Researcher: The target is an XRE family transcriptional regulator from Limnoglobus roseus.

Target sequence: MPFSGQKMRELREEAGVDREQLANEVGSTKQYISHLENGVKKNPAFDLVERLAKALGTECTAFAADGVAEQEEPPTPKKKPRK

Starting nanobody, numbered sequentially along the chain: QVQLQESGGGLVMTGGSLRLSCAVSGRSGSYYNVAWFRQAPGKEREFVSGMRSDDGITYSADSVKDRFTISRDKTKNTVYLQMNSLKPEDTAVYYCAARVPFSSLSGWSESEFRYWGQGTQVTVSS

The two are predicted to dock like this:
Amino acid sequence: MPFSGQKMRELREEAGVDREQLANEVGSTKQYISHLENGVKKNPAFDLVERLAKALGTECTAFAADGVAEQEEPPTPKKKPRK
Amino acid sequence: QVQLQESGGGLVMTGGSLRLSCAVSGRSGSYYNVAWFRQAPGKEREFVSGMRSDDGITYSADSVKDRFTISRDKTKNTVYLQMNSLKPEDTAVYYCAARVPFSSLSGWSESEFRYWGQGTQVTVSS
Repeated sequence: MPFSGQKMRELREEAGVDREQLANEVGSTKQYISHLENGVKKNPAFDLVERLAKALGTECTAFAADGVAEQEEPPTPKKKPRK
Repeated sequence: QVQLQESGGGLVMTGGSLRLSCAVSGRSGSYYNVAWFRQAPGKEREFVSGMRSDDGITYSADSVKDRFTISRDKTKNTVYLQMNSLKPEDTAVYYCAARVPFSSLSGWSESEFRYWGQGTQVTVSS
């Protein structure tokens, strides 16, 4: 399932934590968390997704795109989206 | 967004008992670490008792550990503080507080708690 940075942001804000707190908890950086949330990075390693789910009290499937958010597509400026 | 609502405070005689309730709304209350704090007149707010969300392990200040018990009802998203053998020095406003269960937030100082209820008054009379 494609990873939804928007879903991660919603869950993080609902939990009441900032990006730095989440990054520290999952062993990442504030910048990488920001890149996931704004769509710059779209393919986090699975073990990071598992740590995110644990930290936010949810399952990995909570980060799955709903199919409504085109922002879930990678903004890959080097290549056009395959369609 | 979590909201906390305390209830159960009041006037009680020395030696009596009270049970405080903290209703947790929003995200499941079992996700958050929850603690009770209290502030007596003219004193700083102090930790009373807390419960970790992941394993339910509890911690209590030495002054109350044999008299107060924290517990949780997951079906009602409510955390309780059972206060027995009350003394006049237990007179205070009691606050429920919550924090995320992150490993970097392992203490029980008030600065680690983001969400707070409005407090409930407990008065213990002679």

Modeller: All the structures and binding changes here are computed predictions, not measurements.

Researcher: How does the nanobody fare with Y32G+S103R+R114S?

Modeller: It scores far below the start, with no reliable binding pose. Originally, Y32 in CDR1 hydrogen-bonds to the target's E14 and A15 backbone, while in CDR3, S103 bonds to target E25 and R114 to the backbone of target G16. Changing all three may remove too much support, but the blame can't be divided.

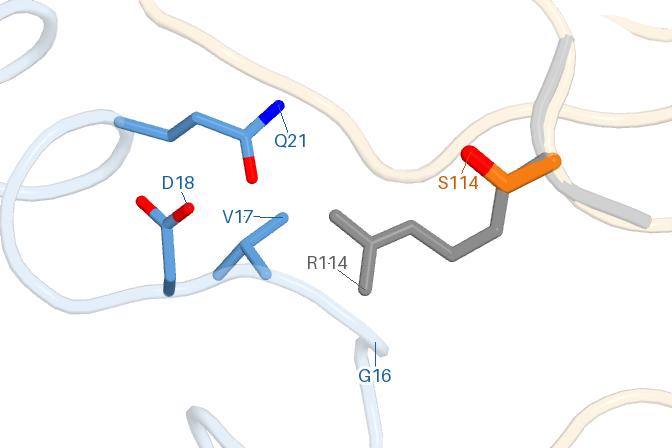
R114S near target G16, V17, D18 and Q21, overlaid on the earlier pose, with the old side chain gray, the new one orange and the target blue. In every panel, a dashed line is a polar contact in that particular model; the discussion ignores those that don't recur across predictions.

Researcher: What about R27A+Y32H?

Modeller: That is predicted to be very harmful, and no convincing complex forms. In the start, CDR1's R27 makes a salt bridge with target E14 and a hydrogen bond to the target's L56 backbone. Alanine's side chain can do neither, and histidine may not reach Y32's partners. Either change could be responsible.

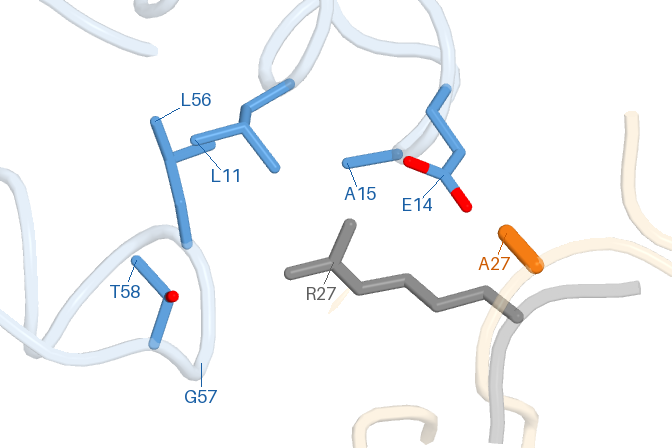
R27A near target E14, A15, L56 and G57, overlaid on the earlier pose.

Researcher: And S28P+F102L+L105Y?

Modeller: This candidate is predicted to bind much more tightly and becomes the best design so far. In CDR3, L102 keeps phenylalanine's contacts with target V17, Q21, E25 and A55, but not L22. Y105 grazes target G16, V17 and Q21, where leucine had no lasting contact. Position 28 in CDR1 stays out of contact, though proline may stiffen that loop.

The pose also shifts. The binder's Y31 leaves target A15 and gains T58 and E59, hydrogen-bonding to the latter, while R27 loses its packing on target E14 and its L56 bond. The smaller leucine may let the nanobody settle differently, but no change can be credited alone.

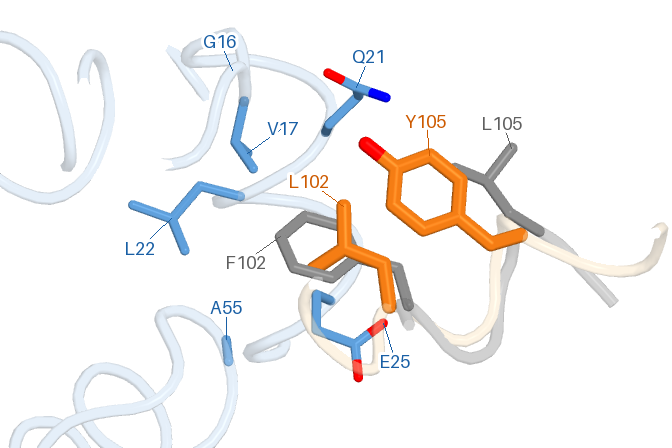
F102L and L105Y with target G16, V17, Q21, L22, E25 and A55.

Researcher: What does adding N33D+S106T do?

Modeller: It is predicted to be helpful, and both changes are carried forward. Neither position 33 in CDR1 nor 106 in CDR3 touches the target steadily, before or after, and the binder's R114 even loses hydrogen bonds to the target's E13 and E14 backbone. The contacts don't explain this gain.

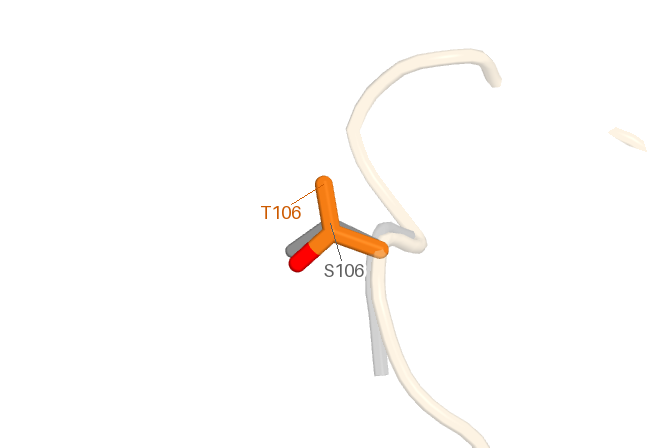
S106T, with no target residue close enough to be drawn.

Researcher: Next is L102M+S103D+Y115G.

Modeller: It scores far below the best design so far and has no dependable pose. Aspartate puts a negative charge where S103 bonds to the target's acidic E25, which probably causes repulsion. Glycine removes the CDR3 ring of Y115, which now rests on target E14 and hydrogen-bonds to it. Methionine is more flexible than leucine, but its own effect is hidden among the others.

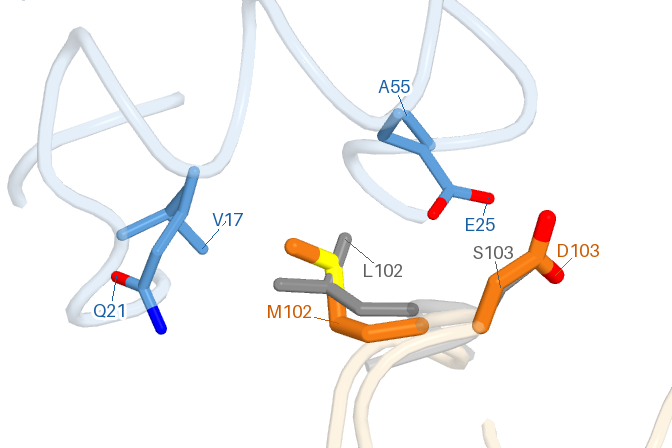
L102M and S103D near target V17, Q21, E25 and A55, overlaid on the earlier pose.

Researcher: How about Y32L alone?

Modeller: The candidate is predicted to bind more tightly and is now the best design so far. By this stage Y32 lies against target G57 and hydrogen-bonds to its backbone, whereas leucine only brushes it. Meanwhile the binder's R27 gains hydrogen bonds to the backbone of target L56 and G57. Removing the bulky ring plausibly lets arginine reach those groups.

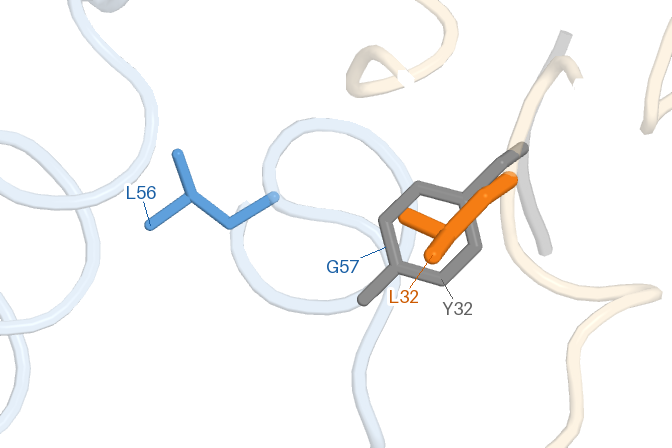
Y32L beside target L56 and G57.

Researcher: What happens with R27K?

Modeller: It is predicted to be harmful. Arginine bridges to target E14, bonds to the L56 and G57 backbone and rests on T58. Lysine keeps only the G57 bond, and the binder's Y115 also loses its hydrogen bond to target E14. Positive charge alone seems insufficient. Arginine's broad guanidinium group can serve several partners at once, which lysine's single amino group does less readily.

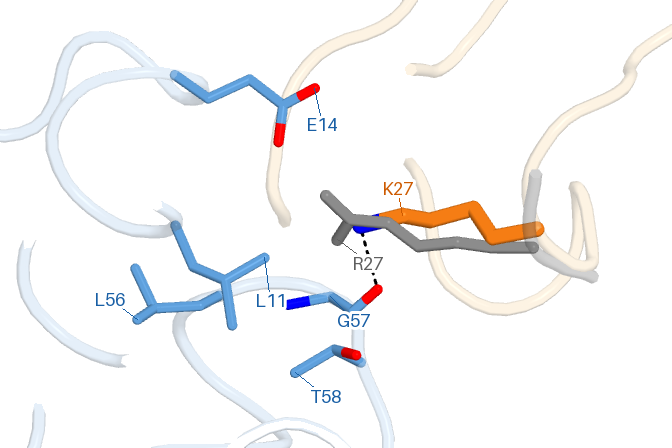
R27K with target L11, E14, L56, G57 and T58.

Researcher: And L102Y+Y105L+G107R, all in CDR3?

Modeller: They score far below the best design so far, leaving the pose uncertain. Tyrosine puts a large ring with a polar tip where L102 fits against target V17, E25 and A55, so crowding is possible. The ring at 105 disappears too. G107 has no steady target contact, but replacing a glycine can restrict a loop's shape.

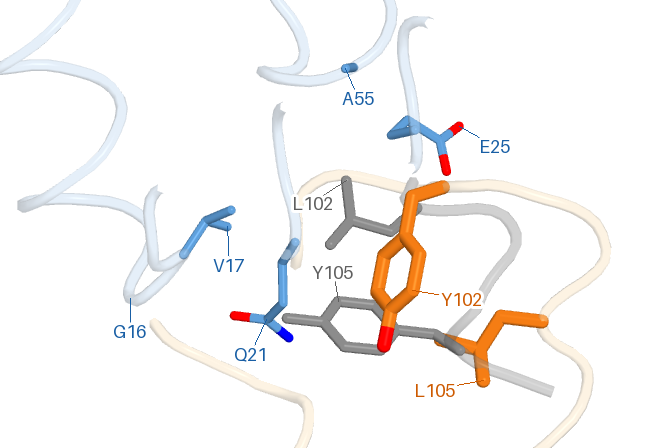
L102Y and Y105L near target G16, V17, Q21, E25 and A55, overlaid on the earlier pose.

Researcher: What is the prediction for Y31I+P101V?

Modeller: Much weaker binding is predicted. Y31 lies along target G57, T58 and E59 and hydrogen-bonds to E59. Isoleucine, shorter and without a hydroxyl, keeps only G57. In CDR3, P101 lightly touches target E25, K54, A55 and G57, and valine retains just E25 and A55. The binder's Y115 also loses its bond to target E14. Lost coverage and a looser loop without proline could both contribute.

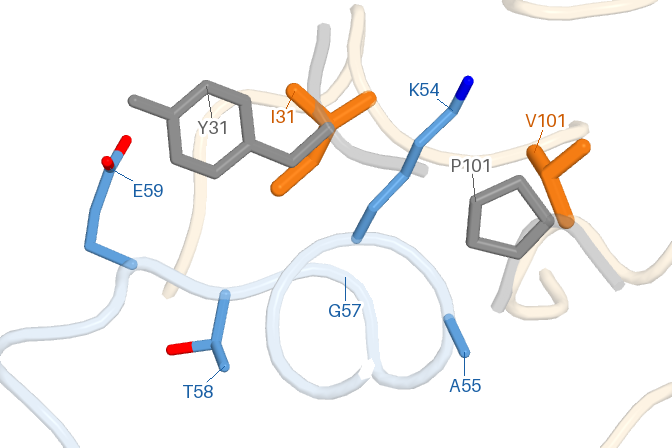
Y31I and P101V with target K54, A55, G57, T58 and E59.

Researcher: What about P101H+L102H+Y105L?

Modeller: That combination is predicted to be very harmful, with no trustworthy placement on the target. It replaces a rigid proline and a hydrophobic leucine with neighbouring polar rings, which probably suit the nonpolar side chains of target V17 and A55 poorly. Y105 is replaced as well, so the histidines can't be judged separately.

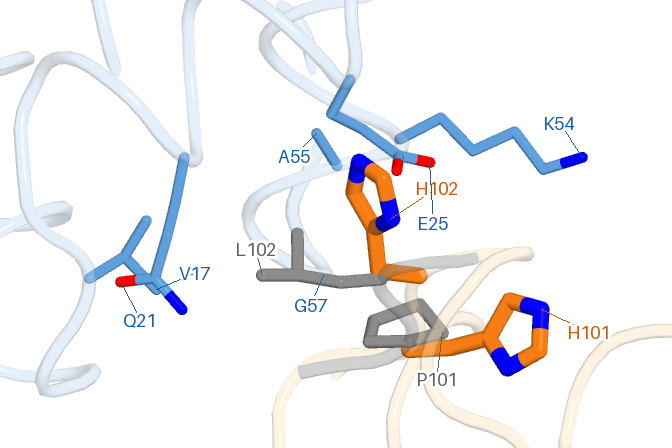
L102H and P101H near target V17, E25, K54 and A55, overlaid on the earlier pose.

Researcher: And Y31H+Y105L?

Modeller: This scores below the best design so far. Histidine still lies against target G57 and E59, but loses T58 and the hydrogen bond to E59, perhaps because it has less reach than tyrosine. L105 gives up the light contacts with target G16, V17 and Q21. Either loss could account for the drop.

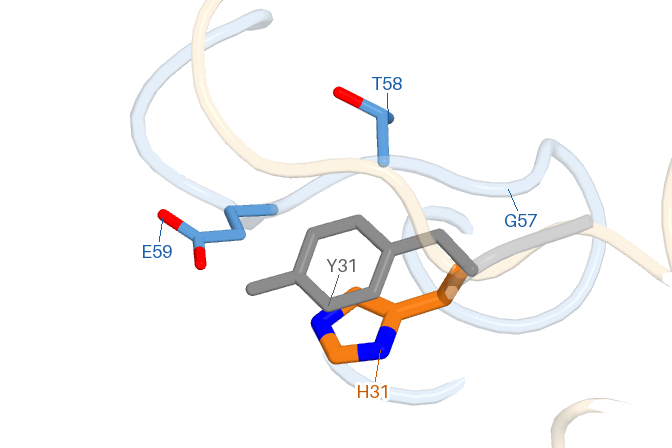
Y31H beside target G57, T58 and E59.

Researcher: How does R27L+L32I+Y115W compare?

Modeller: It is predicted to bind far more weakly. The pose shifts, and neither L27 nor I32 stays in contact with the target. Leucine cannot supply arginine's salt bridge or side-chain hydrogen bonds. W115 sits on target A15 instead of E14, and the binder's Y31 loses target T58. Losing arginine is a likely contributor, given R27K, though the other changes may add to it.

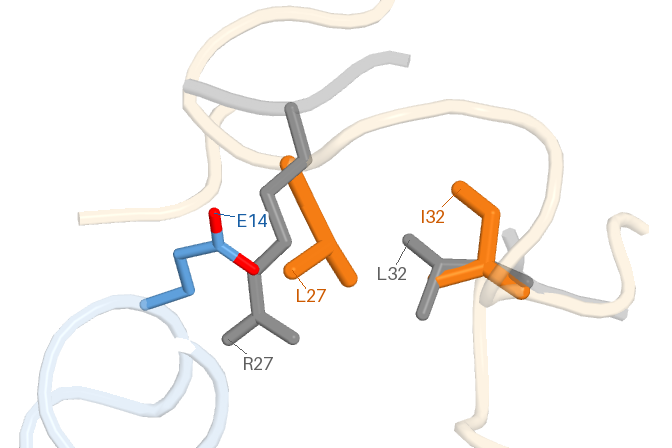
R27L and L32I near target E14, with the old binder overlaid on the new pose.

Researcher: What does Y105Q do by itself?

Modeller: The change is predicted to be harmful. Glutamine only skims target Q21, losing tyrosine's touch on G16 and V17. This suggests that a broad ring is useful here even though its contacts are light. The binder's R114 regains bonds to the target's E13 and E14 backbone, but extra hydrogen bonds need not mean a better design.

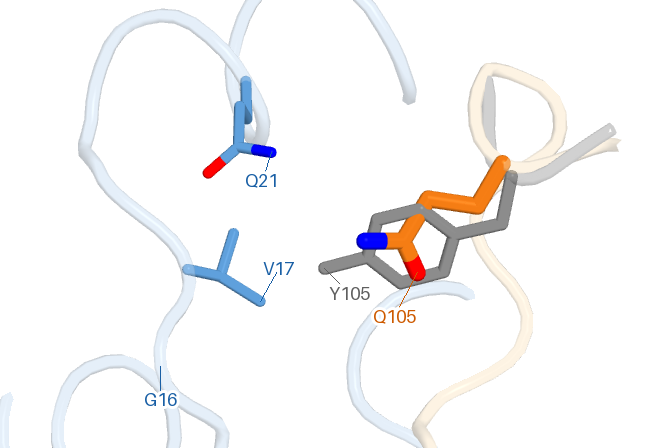
Y105Q with target G16, V17 and Q21.

Researcher: And V100F?

Modeller: It scores far below the best design so far. Phenylalanine meets the same target residues as this CDR3 valine, A15 and L56, but its neighbours suffer. L102 loses its packing against target V17, R114 against G16 and Y115 against E14. The ring seems too big for the space and probably props the loop away from the surface.

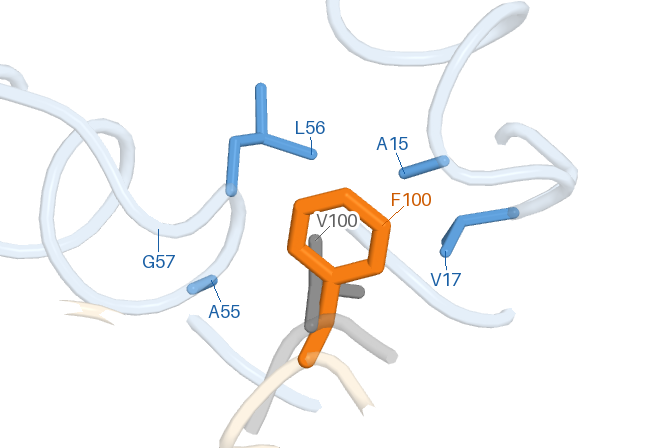
V100F among target A15, V17, A55, L56 and G57.

Researcher: What about Y115F?

Modeller: It is predicted to be harmless, scoring about the same, and the best design so far keeps its tyrosine. Phenylalanine still rests on target E14 but lacks the hydroxyl for the hydrogen bond. That bond appears dispensable, perhaps because water satisfies the glutamate just as well.

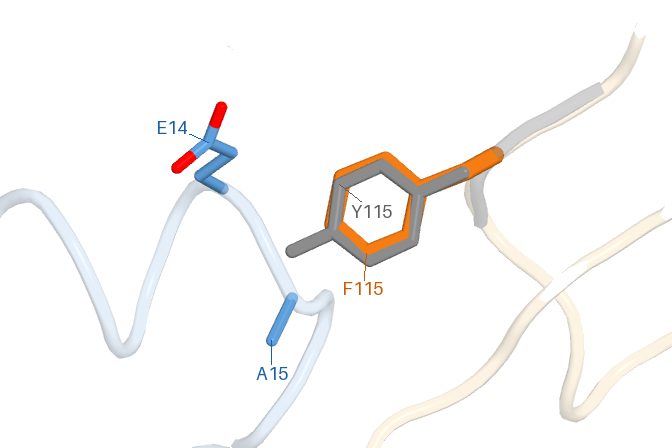
Y115F beside target E14 and A15.

Researcher: How does L102Y+R114K fare?

Modeller: Far weaker binding is predicted, with no well-defined pose. Lysine keeps R114's charge but lacks the flat end that may help it lie against target A15 and G16. Tyrosine again replaces the leucine facing target V17, E25 and A55. Both candidates with L102Y lack a reliable pose, which casts suspicion on it, although it never appears alone.

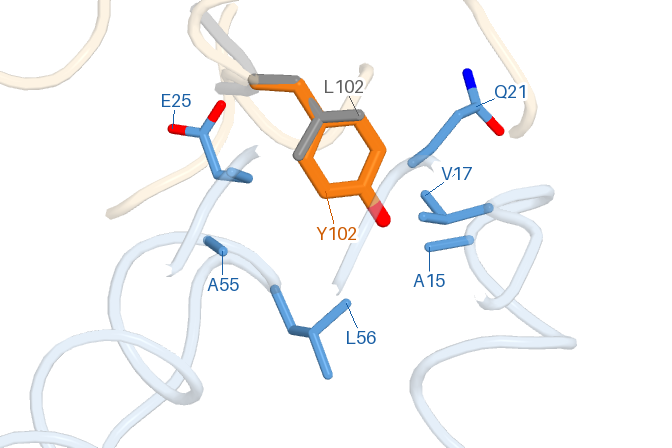
L102Y near target V17, Q21, E25 and A55, overlaid on the earlier pose.

Researcher: And Y31S+P101V+Y105R?

Modeller: This is predicted to be very harmful. Serine has no lasting contact where Y31 covers target G57, T58 and E59, and V101 again loses proline's touch on target K54 and G57. R105 gains a hydrogen bond to the target's G16 backbone, and the binder's L102 picks up target Q21, but these apparently can't make up for the losses.

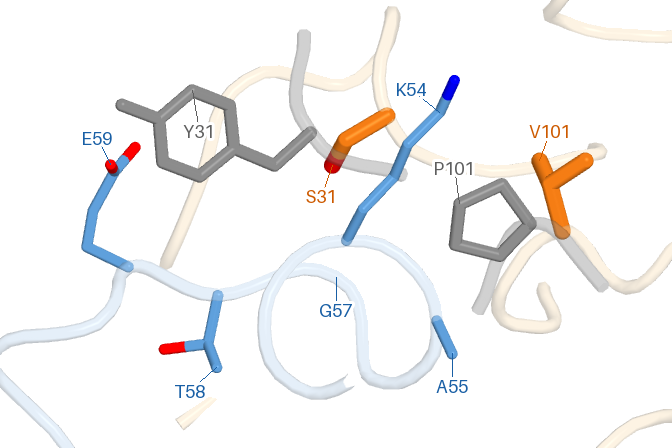
Y31S and P101V with target K54, A55, G57, T58 and E59.

Researcher: Which design is best overall?

Modeller: The one carrying S28P+Y32L+N33D+F102L+L105Y+S106T. It scores far above the start, and its interface is predicted with confidence.

Its sequence: QVQLQESGGGLVMTGGSLRLSCAVSGRPGSYLDVAWFRQAPGKEREFVSGMRSDDGITYSADSVKDRFTISRDKTKNTVYLQMNSLKPEDTAVYYCAARVPLSSYTGWSESEFRYWGQGTQVTVSS

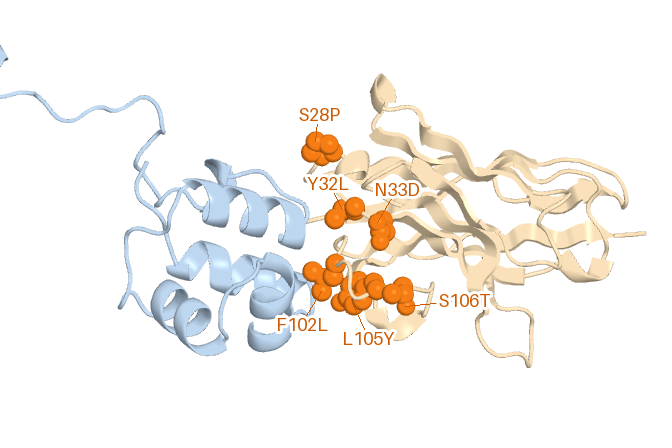
The whole final complex, with the target pale blue, the binder pale orange and the side chains that differ from the start as orange spheres.

Researcher: So what does this target want from a binder?

Modeller: In CDR1, the predictions favor arginine at 27, pairing with target E14 and bonding to the L56 and G57 backbone, and tyrosine at 31, reaching along target G57 to E59. Leucine does better than tyrosine at 32, probably by leaving room for the arginine.

In CDR3, they favor compact hydrophobic side chains: valine at 100 against target A15 and L56, and leucine at 102 against target V17, E25 and A55. The best design also has S103 hydrogen-bonding to target E25, R114 lying on target A15 and G16, and P101 alongside, though these three and L102 are never changed alone. Tyrosine is preferred at 105, and either tyrosine or phenylalanine serves at 115 against target E14.

The predictions argue against lysine at 27, a bulky ring at 100 and glutamine at 105. More tentatively, since the evidence comes from combined changes, they argue against shorter side chains at 31, replacing P101, polar rings at 102 and a negative charge facing target E25.